Engineer: The target is UPF0102 protein BURKHO8Y_240212 from Burkholderiales: MSKSLGDAFEAHALHYLERQRMRLVARNVRCRGGEIDLVMMDERGALVFVEVRARKGRGFADAATSIGVTKRERLVRAAQHYLATWRGALPACRFDVIAFDAGRIRWLPDAFRADES

The starting nanobody, numbered sequentially along its chain, is: EVQLVESGGGLVQTGDSLRLSCAASGSIAGADGMAWFRQAPGKQRELVARVISDGITGYADFAKVRFTISRDTAKQTVYLQMSSLRPEDTAVYYCAVALSGYLYWGQGTQVTVSS

Structure prediction before any mutation:
């Protein structure tokens, strides 16, 4: 994956979410065996772990709504590590997906759950 | 290599208390944080409580009043004191330790709360 292309999609996703009144907390969070593209805070103080995906031109559910098991596991692993070391008051959290699909941005809030419903 | 062993689970009645323990083999002296997670049948694993290296604790909303996380650094042990248990607290409880960029997990201990 081209680093500059991936960075551009992440920057676009970040800008989009900021227009939804979310605040950036962290980018490119990594642990052993896991990673999170963006960590955002919504208006209510919830942490939002965001996966940014970019697919060319398929229009299928597997581009935007079907995250592979390995990628889900890596995201969940990184989120659990992040929460275990979080220094503030422990917020509610959720997982969102931002997909760039067929030239359109799609925001899938609460796309799946790992820690609570 | 770090191995974590939880103990203290069991079958109890609504309103009872339990103390869960998590003992580490291998050094966790440099751990960034220690935590308890739980997983109820058919649900995702969720954070219950955590304590970070400087001793600051944090709790999920459902745990704030009824649960207390603590640690004994000398014994390399982390505890979860649970009181006023309810049937919705029924779950496998997992200890976790964040060390060297990795989250180590125990095998879990079952807590079952009957009405």
């Amino acid at each position: 994956m081209s680093k500059s292309l991936g960075d551009a999609f992440e920057a676009h996703a970040l800008h989009y979410l900021e227009r939804q009144r979310m605040r950036l907390v962290a980018r490119n969070v990594r642990c052993r065996g896991g990673e999170i593209d963006l960590v955002m805070m919504d208006e209510r103080g919830a942490l939002v772990f965001v996966e940014v995906r970019a697919r060319k031109g398929r229009g299928f559910a597997d581009a935007a709504t079907s995250i592979g098991v390995t990628k889900r596991e890596r995201l969940v692993r990184a989120a659990q590590h992040y929460l275990a070391t979080w220094r503030g008051a422990l917020p509610a959290c959720r997982f969102d997906v931002i997909a760039f699909d067929a030239g359109r941005i799609r925001w899938l809030p609460d796309a799946f759950r790992a820690d609570e419903s | 290599e770090v191995q974590l062993v939880e103990s203290g689970g069991g079958l109890v009645q609504t309103g009872d208390s339990l103390r869960l323990s998590c003992a580490a083999s291998g050094s966790i002296a440099g751990a960034d944080g220690m935590a308890w997670f739980r997983q109820a049948p058919g649900k995702q694993r969720e954070l219950v409580a955590r304590v970070i290296s400087d001793g600051i604790t944090g709790y999920a909303d459902f745990a704030k009043v009824r649960f207390t996380i603590s640690r004994d650094t000398a014994k390399q042990t982390v505890y979860l004191q649970m009181s006023s248990l309810r049937p919705e607290d029924t779950a496998v409880y997992y200890c976790a330790v964040a060390l060297s960029g990795y989250l180590y997990w125990g095998q879990g201990t079952q807590v079952t709360v009957s009405s």

Analyst: Every structure and binding effect here is predicted by computation, not measured.

Engineer: What does I52L do? The binder's I52, in CDR2, rests against target T85 and R87.

Analyst: It ranks higher and becomes the baseline. Leucine keeps both partners, though binder A35 loses contact with target A84. Moving the branch point outward may improve the fit.

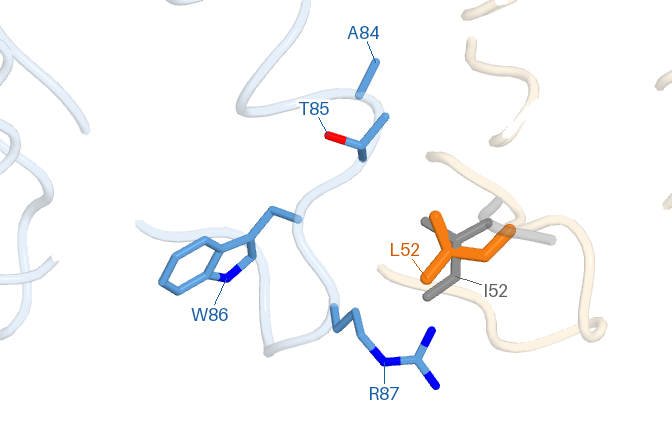
I52L beside target T85 and R87, with the old side chain gray, the new one orange and target residues blue. These views use one predicted model apiece and draw its polar contacts as dashes; the text counts only contacts that most of the models share.

Engineer: And G33A in CDR1, where glycine has no lasting target contact?

Analyst: The calculation favors it, so it carries forward. The added methyl grazes target A84 and T85, perhaps filling a little space or steadying the loop.

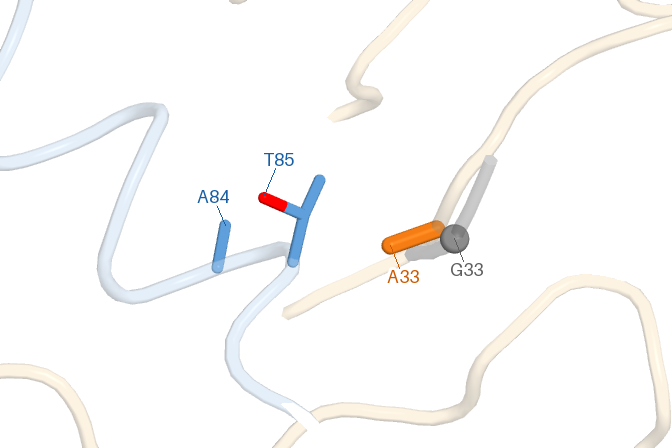
G33A with target A84 and T85.

Engineer: What about L52T, replacing the leucine against target T85 and R87?

Analyst: That design ranks far lower. Threonine loses T85 and only brushes R87, which binder R50 now leans on. It is probably too short and polar to cover this patch.

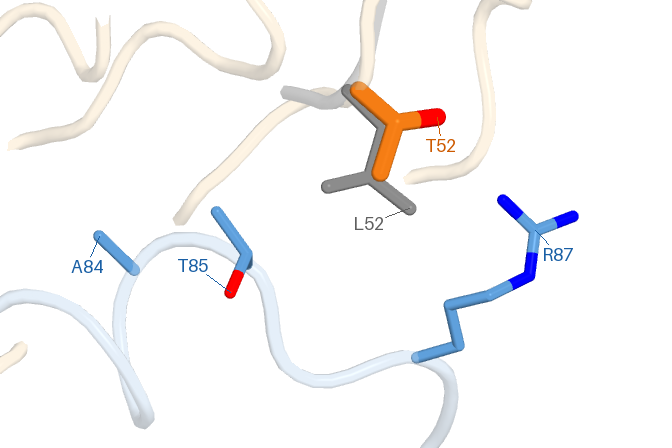
L52T with target A84, T85 and R87.

Engineer: In CDR3, S100 just reaches target R32. How does S100T fare?

Analyst: It is about level, so the baseline stays. Threonine hydrogen-bonds to R32 and binder R50 gains contact with target L90, without evident benefit.

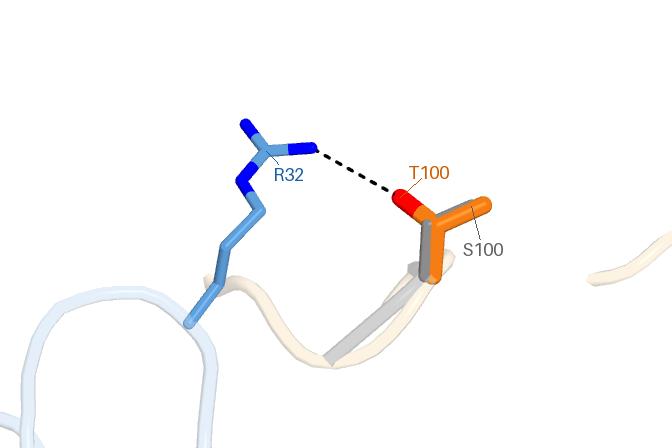
S100T with target R32.

Engineer: M34 in CDR1 has no steady partner on the target. What happens with M34E?

Analyst: The ranking hardly moves, and methionine stays. Glutamate finds no partner either, which may explain the indifference.

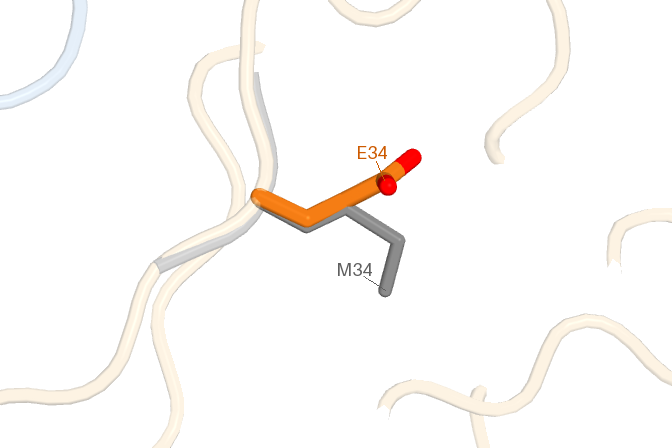
M34E, with no target residue close enough to draw.

Engineer: Does S100G matter, removing the side chain that skims target R32?

Analyst: It is essentially a tie, so the baseline keeps serine. Glycine still skims R32, suggesting the hydroxyl contributes little.

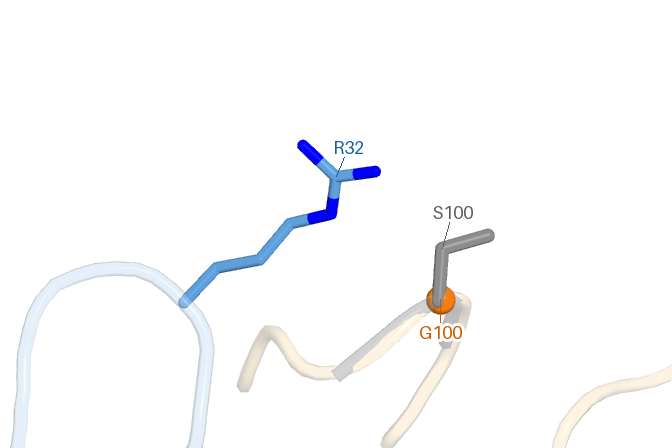
S100G with target R32.

Engineer: G58 in CDR2 lightly touches target L90. What about G58E?

Analyst: It is strongly disfavored by the calculation. No reliable binding pose emerges, so there are no contacts to interpret. A side chain may crowd the target loop here.

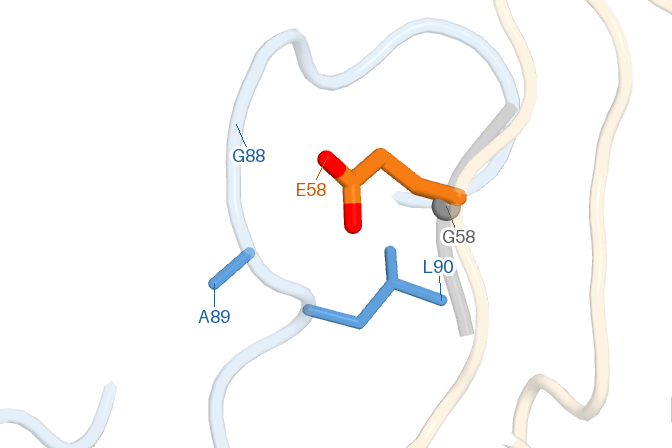
G58E with target G88, A89 and L90.

Engineer: Take A33G, L52T and G58N together. A33 grazes target A84 and T85, L52 meets T85 and R87, and G58 brushes L90.

Analyst: The design ranks far lower, and its placement on the target is uncertain. It undoes a favored swap and includes one already very costly alone, so the asparagine's share is unknown.

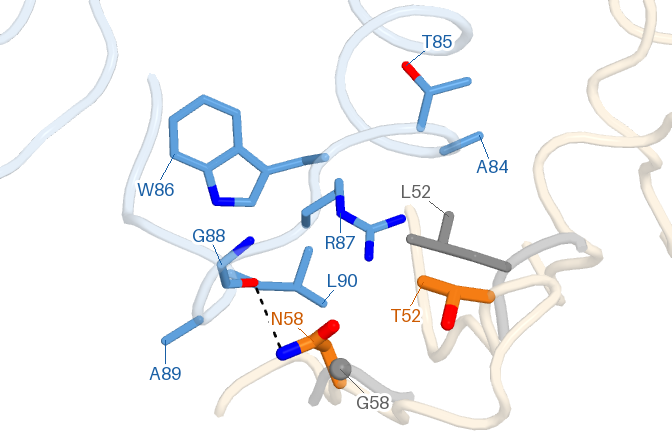
G58N and L52T with the target stretch from A84 to L90.

Engineer: Would L52M differ, putting a flexible chain where leucine meets target T85 and R87?

Analyst: It ranks lower. Methionine holds T85 but loses R87. Being hydrophobic seems insufficient, and leucine's fork may suit the two neighbors better.

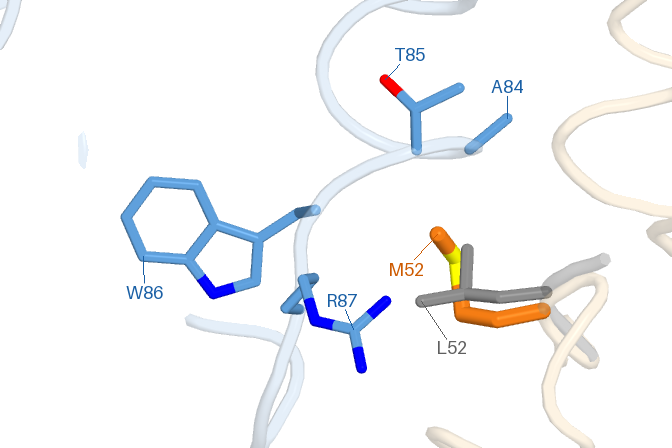
L52M with the target stretch from A84 to R87.

Engineer: How about G101P, Y102E and Y104D in CDR3? G101 has a backbone-to-backbone hydrogen bond with target R32, Y102 lies against that arginine, and Y104 grazes it.

Analyst: The calculation disfavors the set. P101 meets target C31 but loses the hydrogen bond, E102 still touches R32, and D104 has no steady partner. New contacts elsewhere, with target H81, A84 and A114, do not compensate. Proline's lack of a backbone NH could matter, but no swap is isolated.

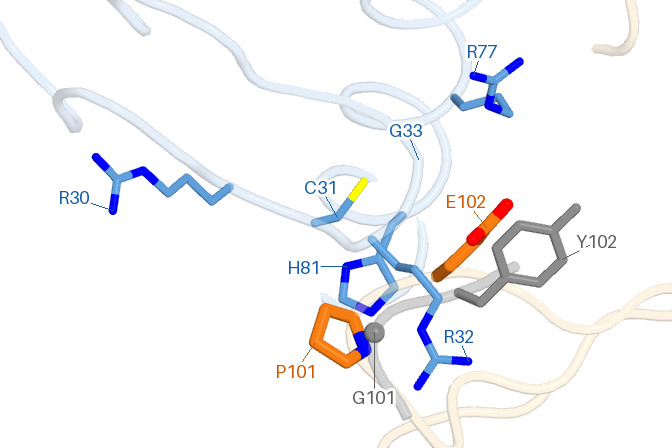
Y102E and G101P with target residues including C31, R32 and H81.

Engineer: What of R50N, I56S and S100G? In CDR2, R50 touches target A84 and hydrogen-bonds to the backbone of W86, R87 and G88, while I56 brushes R87. S100 skims R32.

Analyst: This design ranks higher, and all three swaps enter the baseline. N50 still touches A84 and hydrogen-bonds to the backbone of A84 and W86. S56 hydrogen-bonds to R87, and G100 still skims R32. Binder Y59 gains a backbone-to-backbone bond with target L90, while binder A33 and F37 settle against T85 and A84, respectively.

Smaller polar residues may let CDR2 sit closer. S100G was neutral alone, so the gain probably comes from the other two, which cannot be separated.

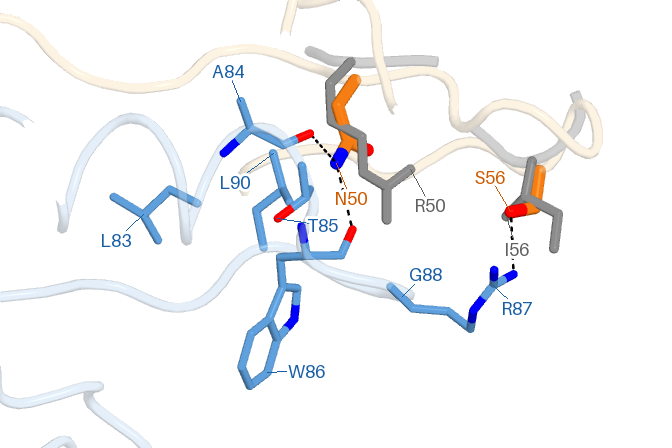
R50N and I56S with target residues including A84, W86 and R87.

Engineer: Consider Y59E, G101R and L103P. Y59 and G101 make backbone bonds to target L90 and R32, respectively, and L103 in CDR3 sits against Q80 and H81.

Analyst: Together they rank lower. E59 loses its bond and only grazes L90, and P103 keeps H81 but loses Q80. R101 retains its bond and adds target C31, while binder G100 gains a backbone bond to H81. The losses plausibly outweigh the gains, though no single swap can be blamed.

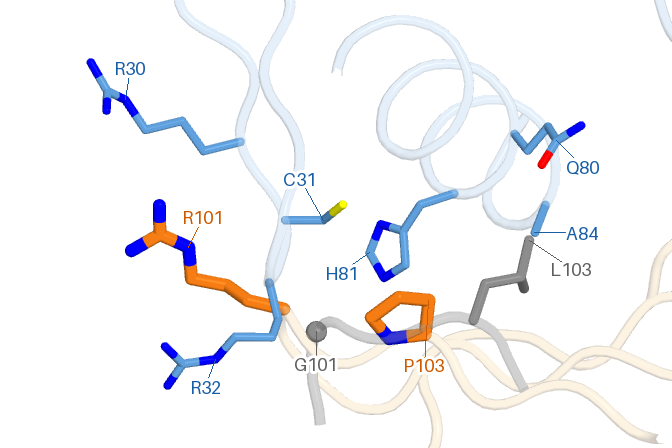
G101R and L103P with target residues including C31, R32, Q80 and H81.

Engineer: And L52Y, placing a ring where leucine touches target T85 and R87?

Analyst: It is disfavored by the calculation. Tyrosine keeps both partners, and binder L103 gains target A84, so the contacts do not explain the drop. The ring may fit less comfortably.

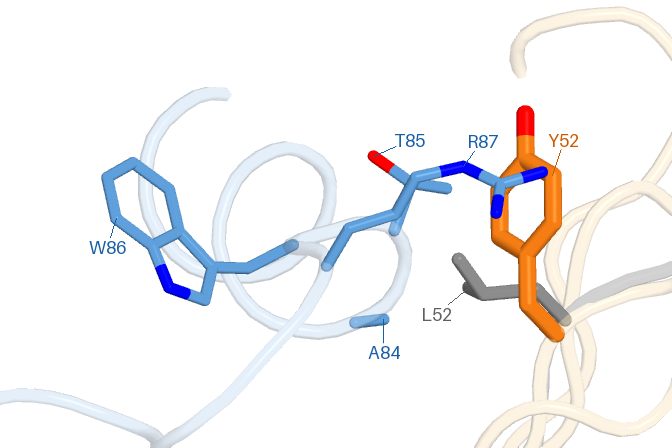
L52Y with the target stretch from A84 to R87.

Engineer: G58 now lightly touches target G88 and L90. What does G58P do?

Analyst: It ranks far lower. Proline presses against L90 and binder N50 gains a bond to the backbone of target L83, but binder S56 loses its bond to R87. The rigid ring may shift CDR2.

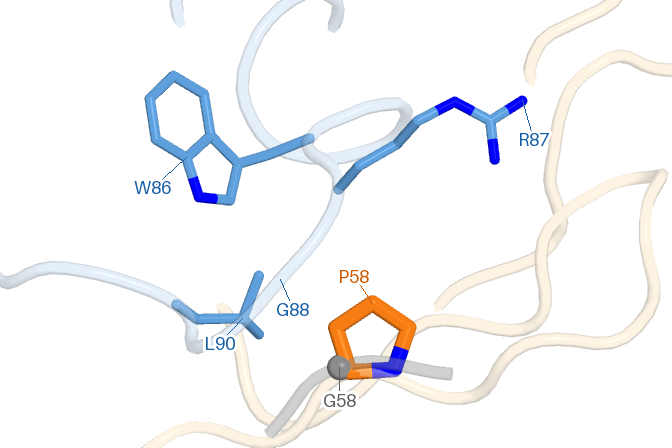
G58P with target W86, R87, G88 and L90.

Engineer: What about N50W? The asparagine touches target A84 and bonds to the backbone of A84 and W86.

Analyst: The calculation heavily disfavors it and yields no dependable pose. Tryptophan is probably too bulky and rigid here, and cannot reproduce the amide's hydrogen bonds.

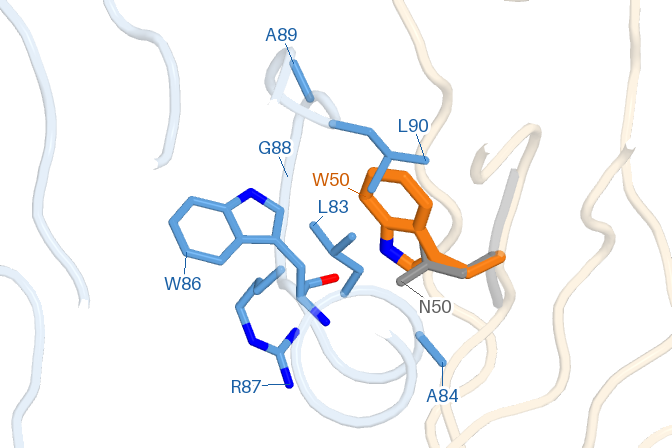
N50W laid onto the earlier design's pose, with target residues including A84 and W86.

Engineer: And G58K, adding a positive charge where glycine brushes target G88 and L90?

Analyst: That ranks far below the baseline. Lysine lies against R87 and G88, and binder N50 gains a bond to the L83 backbone, but the binder's S56 and Y59 lose their bonds to R87 and L90. Since glutamate and proline also fare badly, limited room or a need for glycine's backbone freedom is likelier than charge alone.

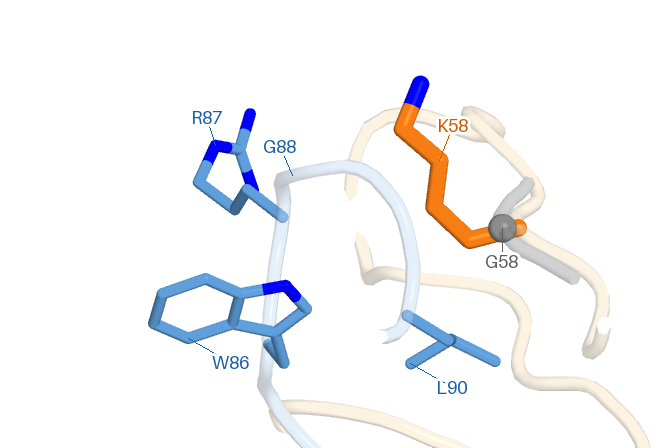
G58K with target W86, R87, G88 and L90.

Engineer: How does G100D fare, where glycine skims target R32?

Analyst: It makes no appreciable difference, and glycine stays. Aspartate also only skims R32, with no salt bridge despite the opposite charges. This position seems peripheral.

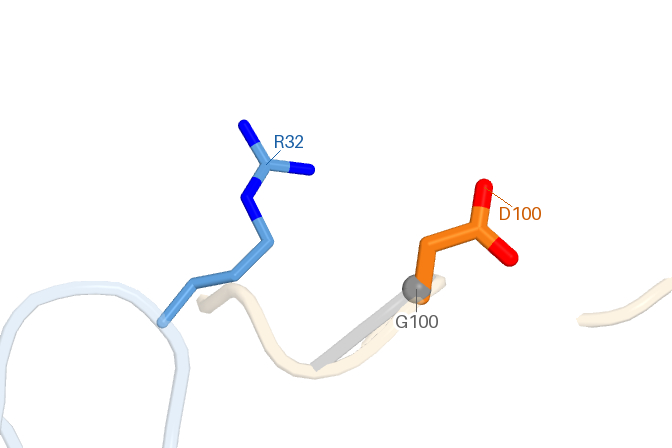
G100D with target R32.

Engineer: Which design is best overall?

Analyst: The one carrying G33A, R50N, I52L, I56S and S100G. It ranks far higher than the start, with a confidently predicted interface: EVQLVESGGGLVQTGDSLRLSCAASGSIAGADAMAWFRQAPGKQRELVANVLSDGSTGYADFAKVRFTISRDTAKQTVYLQMSSLRPEDTAVYYCAVALGGYLYWGQGTQVTVSS

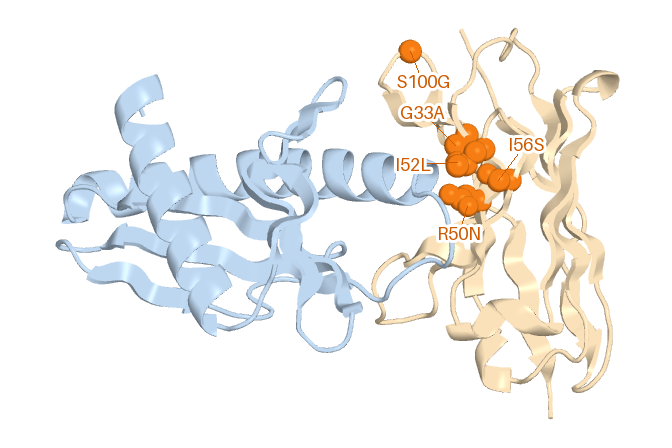
The whole final complex, target pale blue and binder pale orange, with side chains that differ from the start as orange spheres.

Engineer: So what does this target want from a binder?

Analyst: The predictions favor a close fit to its helix around Q80 to T85 and the following loop through L90. In the binder's CDR2, they favor leucine at 52 against T85 and R87, glycine at 58, and, as a pair, small polar residues at 50 and 56. N50 bonds to the target backbone, while S56 bonds to R87, which also forms a salt bridge with binder D54. Alanine is preferred to glycine at 33.

Binder A35, F37, L47, L103 and W105 supply nonpolar surface along the helix, Y102 covers target R32, and Q44 reaches A114, though none is tested alone. The backbone bonds from binder 59 to L90 and from 101 to R32 look worth preserving. Position 100 tolerates the small residues tried, and 34 accepts glutamate.

The predictions argue against replacing G58, against tryptophan at 50, and against threonine, methionine or tyrosine at 52. Extra contacts alone do not reliably improve predicted binding, especially when existing hydrogen bonds are lost.